Fitting a nanobody to a helix on a Pseudomonas Rap1a protein

How does a binder hold a helix that puts greasy side chains right beside acidic ones? Hydrophobic groups gain from being buried, while carboxylates pay a price for leaving water unless they find polar partners. That is the problem posed by this site on a Rap1a immunity protein domain-containing protein from Pseudomonas.

The target sequence, which may be one domain of the protein: MASAANYATCLLDKLPGVENQAATTAAVVMCEADYPGGMAKVPQGDSRGVFASYRSGSECTLEKSRDTRFVRAVQLISSACHRLYDQPQPPTRKPDLFDEFNIKP

The starting nanobody: EVQLVESGGGLVQAGGSLRLSCAASGSISSIDFMGWYRQAPGKQRVVVASIRSGRPPKYSNSVKGRFTISRDNAKNTVYLQMNSLKPEDTAVYYCWLIGLDYELYWGQGTQVTVSS

This is the structural model for those sequences.
């Protein structure tokens, strides 16, 4: 089943190719405004299926970040890709791999 | 250079209303996206409402039906009408806008305090 547009698909639409923090922040603000609730409203694995564009979050990340040199934008692309394309799994201990996107000032 | 000036915040009793304004001034020729965030003490900022050229306004679920965003293009001003206010609406409210070249501008914030 193809996914409906959501916060994660919005990030994957706007972030590839951005080169700096200002553009990255603007993309995030636009996506948060268009999809209130952000990533929490995106079901894990929402884009998986027979017609999926990618088989995994890792494949999605590789393809979507091909031309993106700004690390923070790549991290956000990866977060969106893994949310959309990795299969749901039972709860496990989770490293703090993506907490750095939410670092306090 | 673009400047955003917020006004209309204050202290209000639960169930009351406030109207926030945010006027954009300076050399911006086209505004694509305008909106409001809020941030309560110790919490992350969250989207409240937004308005984009050619599209209906969007609202977070927590404010839908109670808040209304609107814009006056002649004055480059965005408004947030806040009705049926609750103590959980207490926060600093920030306006923002994004121009056509993805330039993001922020206001300095206006405090809204809703007492029970």
């Amino acid at each position: 089943m193809a996914s409906a547009a959501n916060y994660a698909t919005c990030l994957l639409d706007k972030l590839p190719g951005v080169e700096n923090q200002a553009a990255t922040t603007a993309a995030v603000v636009m996506c948060e405004a268009d999809y209130p609730g952000g990533m929490a409203k995106v079901p894990q694995g929402d884009s998986r299926g027979v017609f999926a564009s990618y088989r995994s979050g890792s494949e999605c990340t590789l393809e979507k970040s091909r031309d993106t040199r700004f690390v923070r934008a790549v991290q956000l692309i990866s977060s969106a890709c893994h949310r959309l394309y990795d299969q749901p799994q039972p709860p496990t201990r989770k490293p703090d791999l993506f907490d750095e996107f939410n670092i306090k000032p | 250079e673009v400047q955003l000036v917020e006004s209309g915040g204050g202290l209000v009793q639960a169930g009351g209303s406030l109207r926030l304004s945010c006027a954009a001034s300076g050399s911006i020729s086209s505004i694509d996206f305008m909106g409001w965030y809020r941030q309560a003490p110790g919490k992350q900022r969250v989207v409240v409402a937004s308005i984009r050229s050619g599209r209906p306004p969007k609202y977070s679920n927590s404010v839908k039906g109670r808040f209304t965003i609107s814009r006056d293009n002649a004055k480059n001003t965005v408004y947030l009408q806040m009705n049926s206010l609750k103590p959980e609406d207490t926060a600093v409210y920030y306006c923002w806008l994004i121009g056509l070249d993805y330039e993001l501008y922020w206001g300095q914030g206006t405090q809204v305090t809703v007492s029970s």

Residues are numbered sequentially along each chain, not by an antibody scheme. All structures and outcomes here are computed rather than measured, so real binding may differ.

The site centres on target T25, A26, V29, M30 and A33, bordered by the acids E32 and D34. The nanobody meets it with all three of its binding loops (CDR1, CDR2 and CDR3) and part of its framework. Each trial applies mutations chosen by a script to the current lead, which at first is the starting nanobody. Mutations are always in the binder.

1. What does I98->V do in CDR3, where the isoleucine rests against target V29 and M30? Result: The predicted effect is negative. The variant has no reliable placement on the target, so its contacts cannot be read. Valine is only one carbon smaller, which suggests that reach matters on this hydrophobic patch.

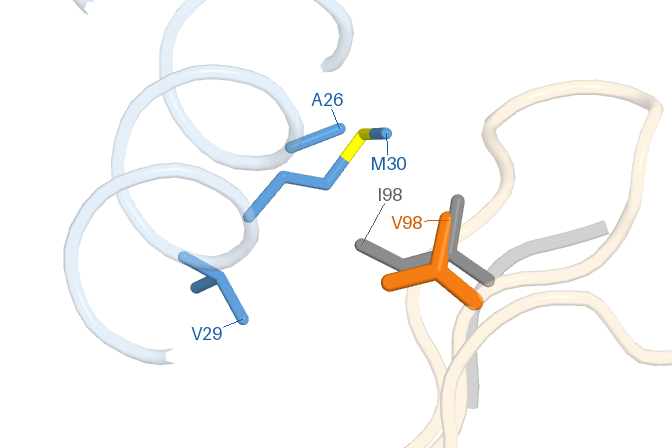
I98->V beside target A26, V29 and M30, with the old side chain in gray, the new one in orange and target residues in blue. Each close-up shows one of several predicted models, with close polar atoms joined by dashes; a bond that most other predictions lack is treated as absent in the text.

2. How do F33->I and S50->K fare together? Binder F33, in CDR1, covers target M30, A33 and D34, while binder S50, in CDR2, touches target A33 and hydrogen-bonds to its backbone. Result: The pair is predicted to weaken binding, and the binding mode becomes uncertain. Losing a flat ring or crowding a long lysine into a small space could each be responsible.

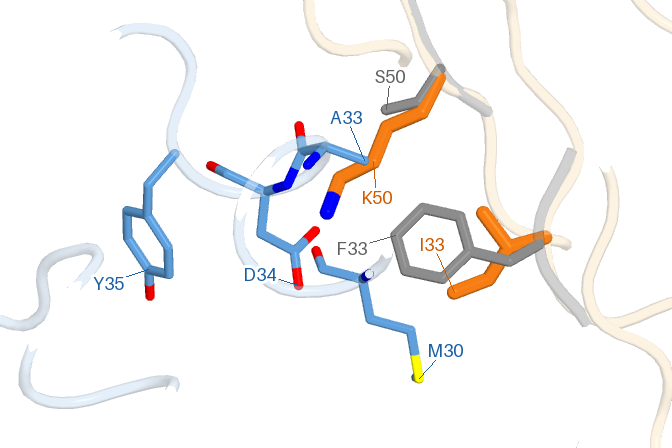
S50->K and F33->I, overlaid on the earlier design's pose, with target M30, A33, D34 and Y35.

3. What happens with G99->T, at a CDR3 position that has no lasting contact with the target? Result: The prediction is essentially unchanged, and the current lead keeps its glycine. Threonine makes no stable contact either, so it seems to be tolerated here without adding anything.

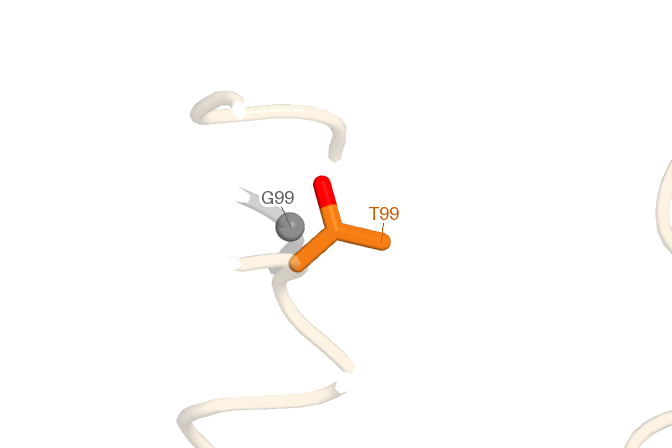
G99->T, with no target residue near enough to be drawn.

4. What comes of pairing W96->Y with Y102->L in CDR3? The tryptophan lies against target V29 and A33, and the tyrosine against target M30. Result: The modelled interface deteriorates, leaving no dependable pose. Both mutations remove aromatic surface that covers the helix, a plausible cost, though this trial cannot separate them.

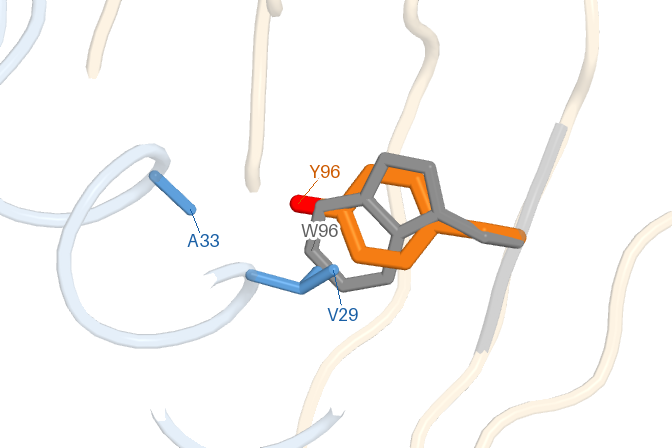
W96->Y, superimposed on the earlier design's pose, with target V29 and A33.

5. What is the effect of F33->T with R55->K? Binder F33 contacts target M30, A33 and D34, whereas R55, in CDR2, has no regular partner on the target. Result: This variant comes out behind in the prediction, and its contacts are unresolved. The lost ring is the likelier cause, since the other mutation keeps its charge and alters no established contact.

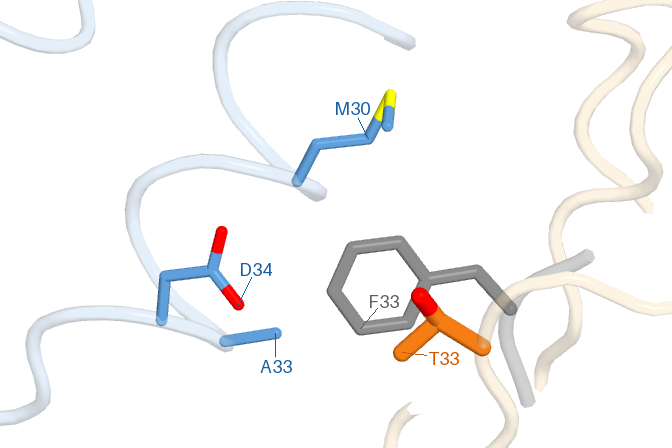
F33->T with target M30, A33 and D34.

6. How does the design respond to W96->R and L104->Y? Binder W96 meets target V29 and A33, and L104, also in CDR3, sits against target T25, A26 and V29. Result: The variant is expected to be a weaker binder. No convincing complex emerges. Arginine would bring charge onto a nonpolar surface, and tyrosine may be too bulky for the leucine's place, so either could be at fault.

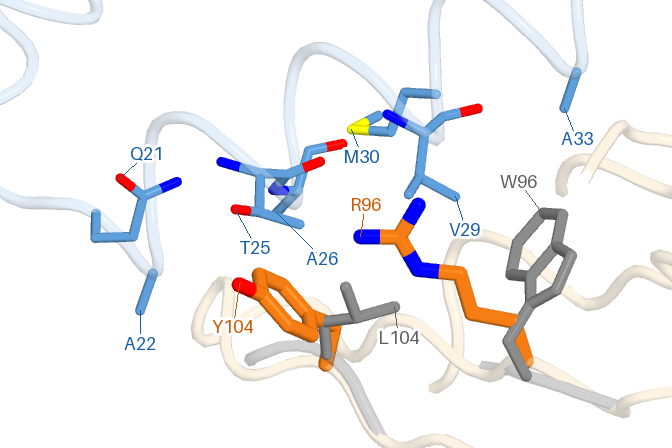
W96->R and L104->Y, placed on the earlier design's pose, with target residues including T25, A26, V29 and A33.

7. What if I98->K accompanies G99->T? The isoleucine touches target V29 and M30, while the glycine has no consistent contact. Result: The predicted effect is negative, with no clear docking position. Because G99->T alone is neutral on this lead, suspicion falls on the lysine, whose charge is a poor match for valine and methionine.

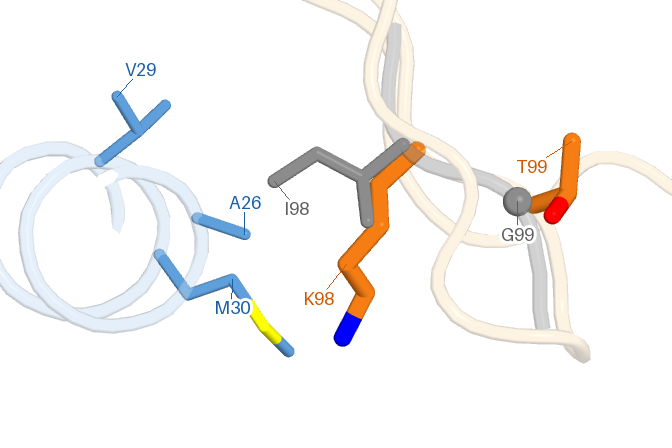
I98->K and G99->T, overlaid on the earlier design's pose, with target A26, V29 and M30.

8. What does F33->T do alone, replacing the ring that lies over target M30, A33 and D34? Result: It is predicted to weaken binding, and the nanobody cannot be placed reliably. The setback in trial 5 therefore needs no contribution from R55->K. A short, branched threonine probably cannot span the surface that the ring covers.

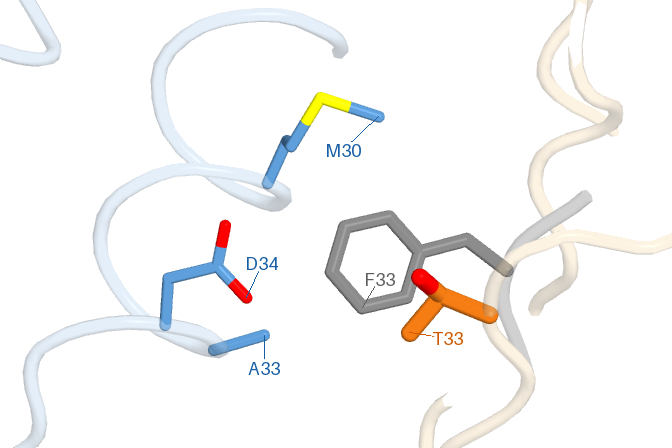
F33->T next to target M30, A33 and D34.

9. How does L104->G play out, given that the leucine nestles against target T25, A26 and V29? Result: The modelled interface deteriorates, and no trustworthy pose remains. Glycine has no side chain to cover this end of the site, and it may also loosen CDR3.

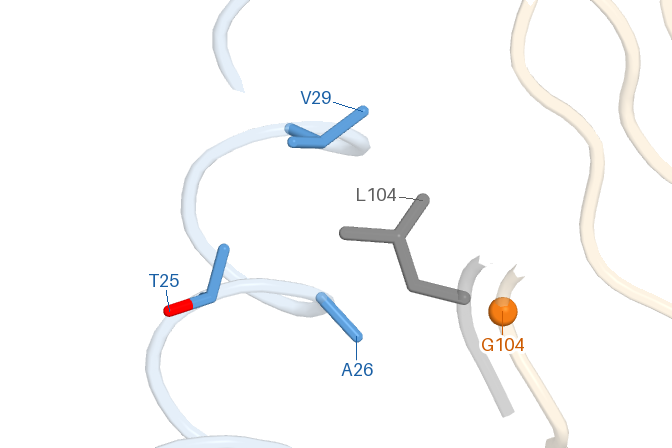
L104->G, set on the earlier design's pose, with target T25, A26 and V29.

10. What follows from F33->K, which puts a positive charge where the ring meets target M30, A33 and the acidic D34? Result: The lysine variant comes out behind in the prediction. Its placement is too uncertain to show a salt bridge. Any attraction to the acid apparently fails to repay the loss of the ring's packing.

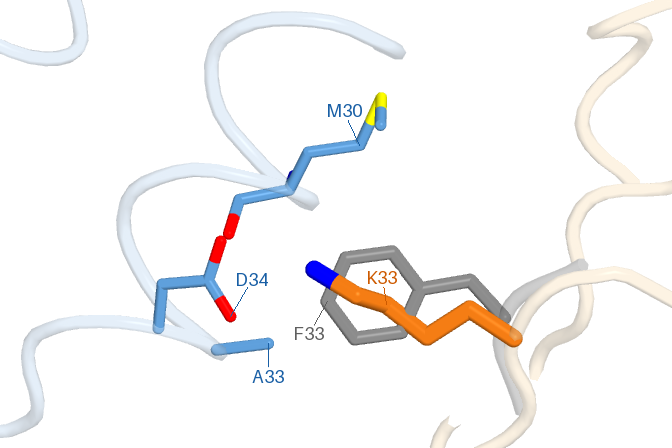
F33->K, superimposed on the earlier design's pose, with target M30, A33 and D34.

11. How does W96->Y fare by itself, exchanging one aromatic for another against target V29 and A33? Result: A weaker binder is expected, with no well-defined contacts. Tryptophan's broad double ring may cover these small hydrophobic residues in a way tyrosine cannot. This could account for trial 4, leaving the effect of Y102->L unknown.

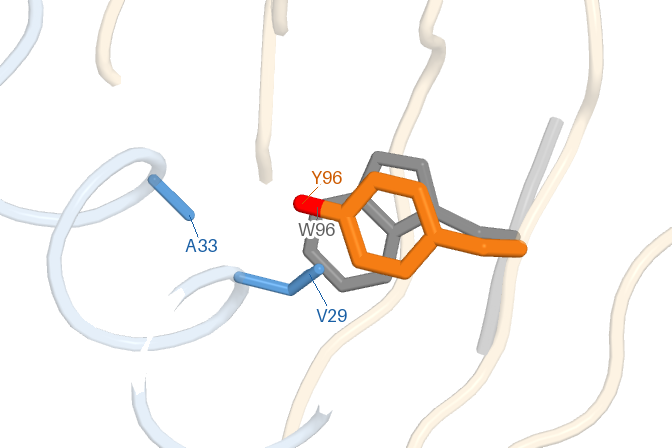
W96->Y with target V29 and A33.

12. What do F33->K and D101->K do in combination? Binder F33 leans on target M30, A33 and D34, and D101, in CDR3, makes no persistent contact. Result: The predicted effect is negative, and the binding mode is again unclear. Reversing the charge at binder position 101 does not rescue the lysine at 33, which probably carries the same cost as in trial 10.

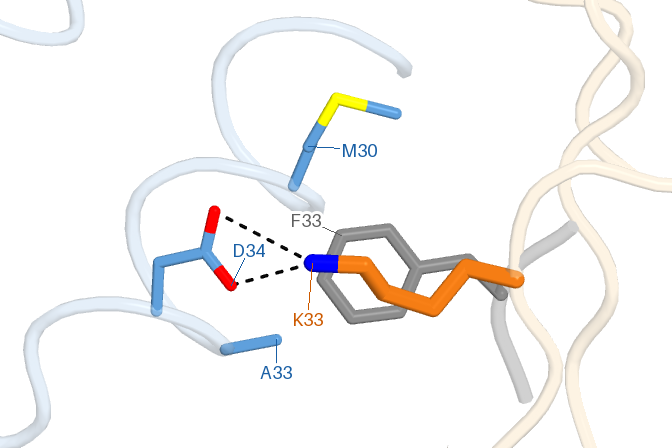
F33->K beside target M30, A33 and D34.

13. What do F33->Y and D101->Q do at those same positions, the first against target M30, A33 and D34 and the second without a regular contact? Result: The modelled interface improves greatly, and this variant becomes the current lead. Binder Y33 keeps the ring's contacts and adds a hydrogen bond to target D34, while Q101 still has no stable partner. Tyrosine plausibly suits this boundary by offering a ring to the greasy residues and a hydroxyl to the acid. Removing a negative charge from a binder facing an acidic site may help too, and neither mutation is tested alone.

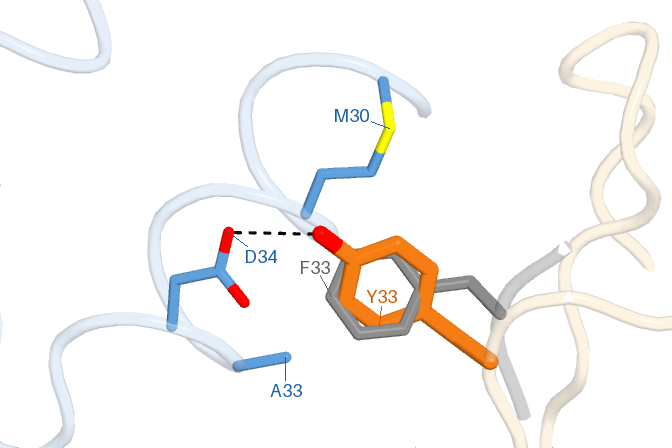
F33->Y with target M30, A33 and D34.

14. Where do Y33->E and Y59->E take the new lead? Binder Y33 covers target M30, A33 and D34 and hydrogen-bonds to that aspartate, while Y59, in CDR2, only grazes target P36. Result: The variant comes out far behind in the prediction, without a credible pose. Glutamate at binder position 33 would remove the ring and set one acid beside another, a likely penalty, although Y59->E may contribute.

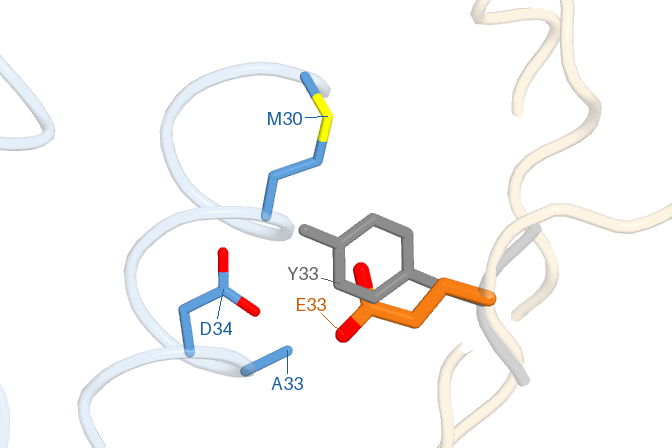
Y33->E, overlaid on the earlier design's pose, with target M30, A33 and D34.

15. What about S50->T with Y59->D? The serine touches target A33 and hydrogen-bonds to its backbone, and the tyrosine brushes target P36. Result: The pair is predicted to weaken binding greatly, and no new contacts can be assigned. Threonine's branch may crowd the helix, or aspartate may add unwelcome charge. Both this trial and the previous one make binder Y59 acidic, but neither isolates that change.

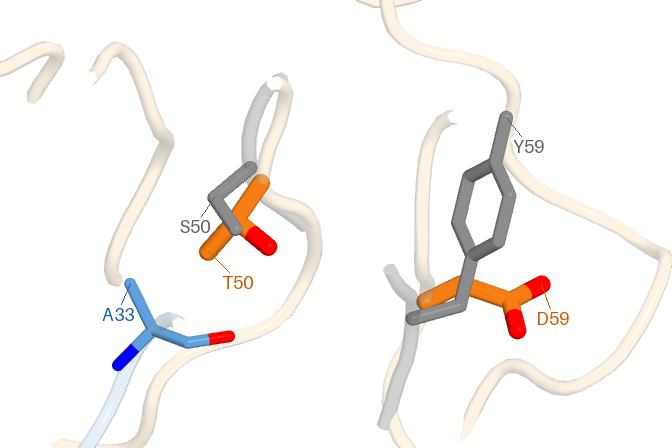
S50->T and Y59->D, placed on the earlier design's pose, with target A33.

16. What does S50->N do where the serine sits against target A33 and bonds to its backbone? Result: The predicted effect is positive, and N50 joins Y33 and Q101 in the current lead. Asparagine makes the same kinds of contact with target A33, so the contacts alone do not explain the gain. Its amide may reach the backbone with better geometry, without lysine's charge or threonine's early branch.

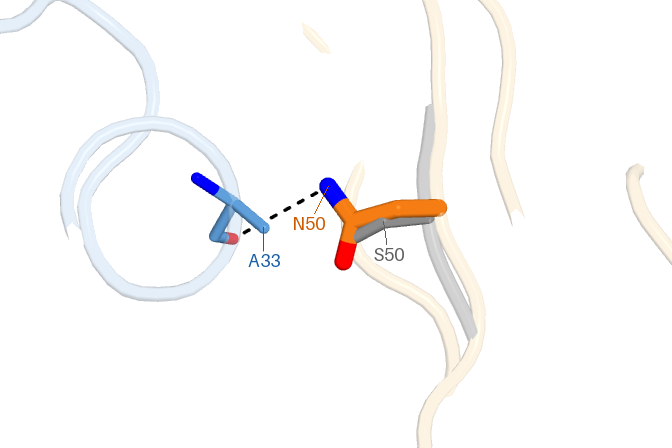
S50->N beside target A33.

17. How does G99->T behave on this lead, where the glycine still has no lasting target contact? Result: It is predicted to strengthen binding, and the mutation is kept. Binder T99 gains no stable contact to explain this. Threonine might restrict the flexibility of CDR3 in a way that pays off only alongside the other retained mutations, which would fit its neutral showing in trial 3.

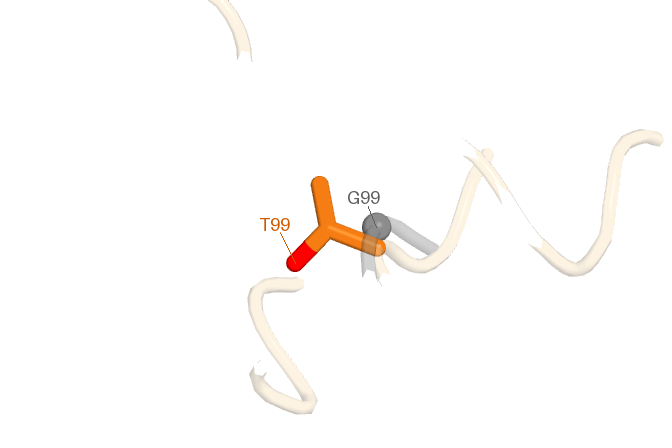
G99->T, with no target residue within drawing range.

The best design overall carries F33->Y, S50->N, G99->T and D101->Q. It comes out far ahead of the starting nanobody in the prediction, although confidence in its modelled interface is only moderate.

Its sequence: EVQLVESGGGLVQAGGSLRLSCAASGSISSIDYMGWYRQAPGKQRVVVANIRSGRPPKYSNSVKGRFTISRDNAKNTVYLQMNSLKPEDTAVYYCWLITLQYELYWGQGTQVTVSS

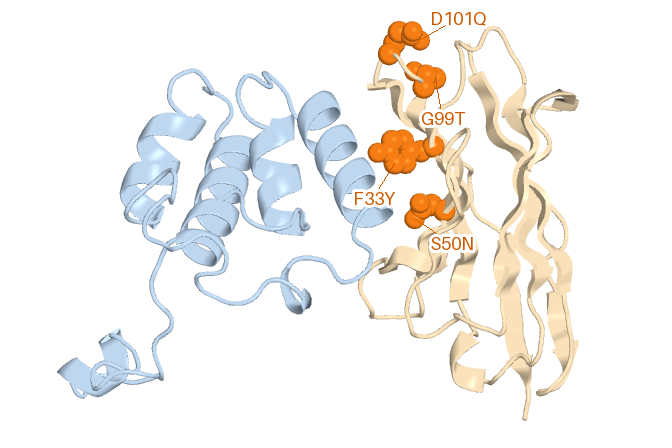
The whole final complex, with the target in pale blue, the binder in pale orange and the side chains that differ from the start as orange spheres.

What does this target want from a binder? The predictions favor broad hydrophobic cover for the helix. Binder W96 lies over target V29 and A33, binder I98 over target A26, V29 and M30, and binder L104 over target T25, A26 and V29. A smaller side chain at each of these positions is predicted to weaken binding, even when the swap looks conservative. Binder Y102 and W106 extend the cover over target M30 and V29 respectively, though their individual importance is untested.

Toward the acidic edge, the predictions favor an aromatic ring at binder position 33, with tyrosine in the best design also hydrogen-bonding to target D34, and asparagine at binder position 50 to engage the backbone of target A33. Unmutated residues complete this edge. Binder R52 forms a salt bridge with target D34, and binder K58 hydrogen-bonds to that residue's backbone. Target E32 has a hydrogen bond with binder Y37 and rests against binder V47. The binder's T99 and Q101 make no stable contacts, and the former shows that a neutral mutation can be worth retrying once the lead has changed.

The predictions argue against trimming the hydrophobic side chains, replacing them with charged ones or giving up the ring at binder position 33. More tentatively, they also argue against an acid at binder position 59. The favored binder keeps the greasy face of the helix covered and offers polar partners along its acidic border.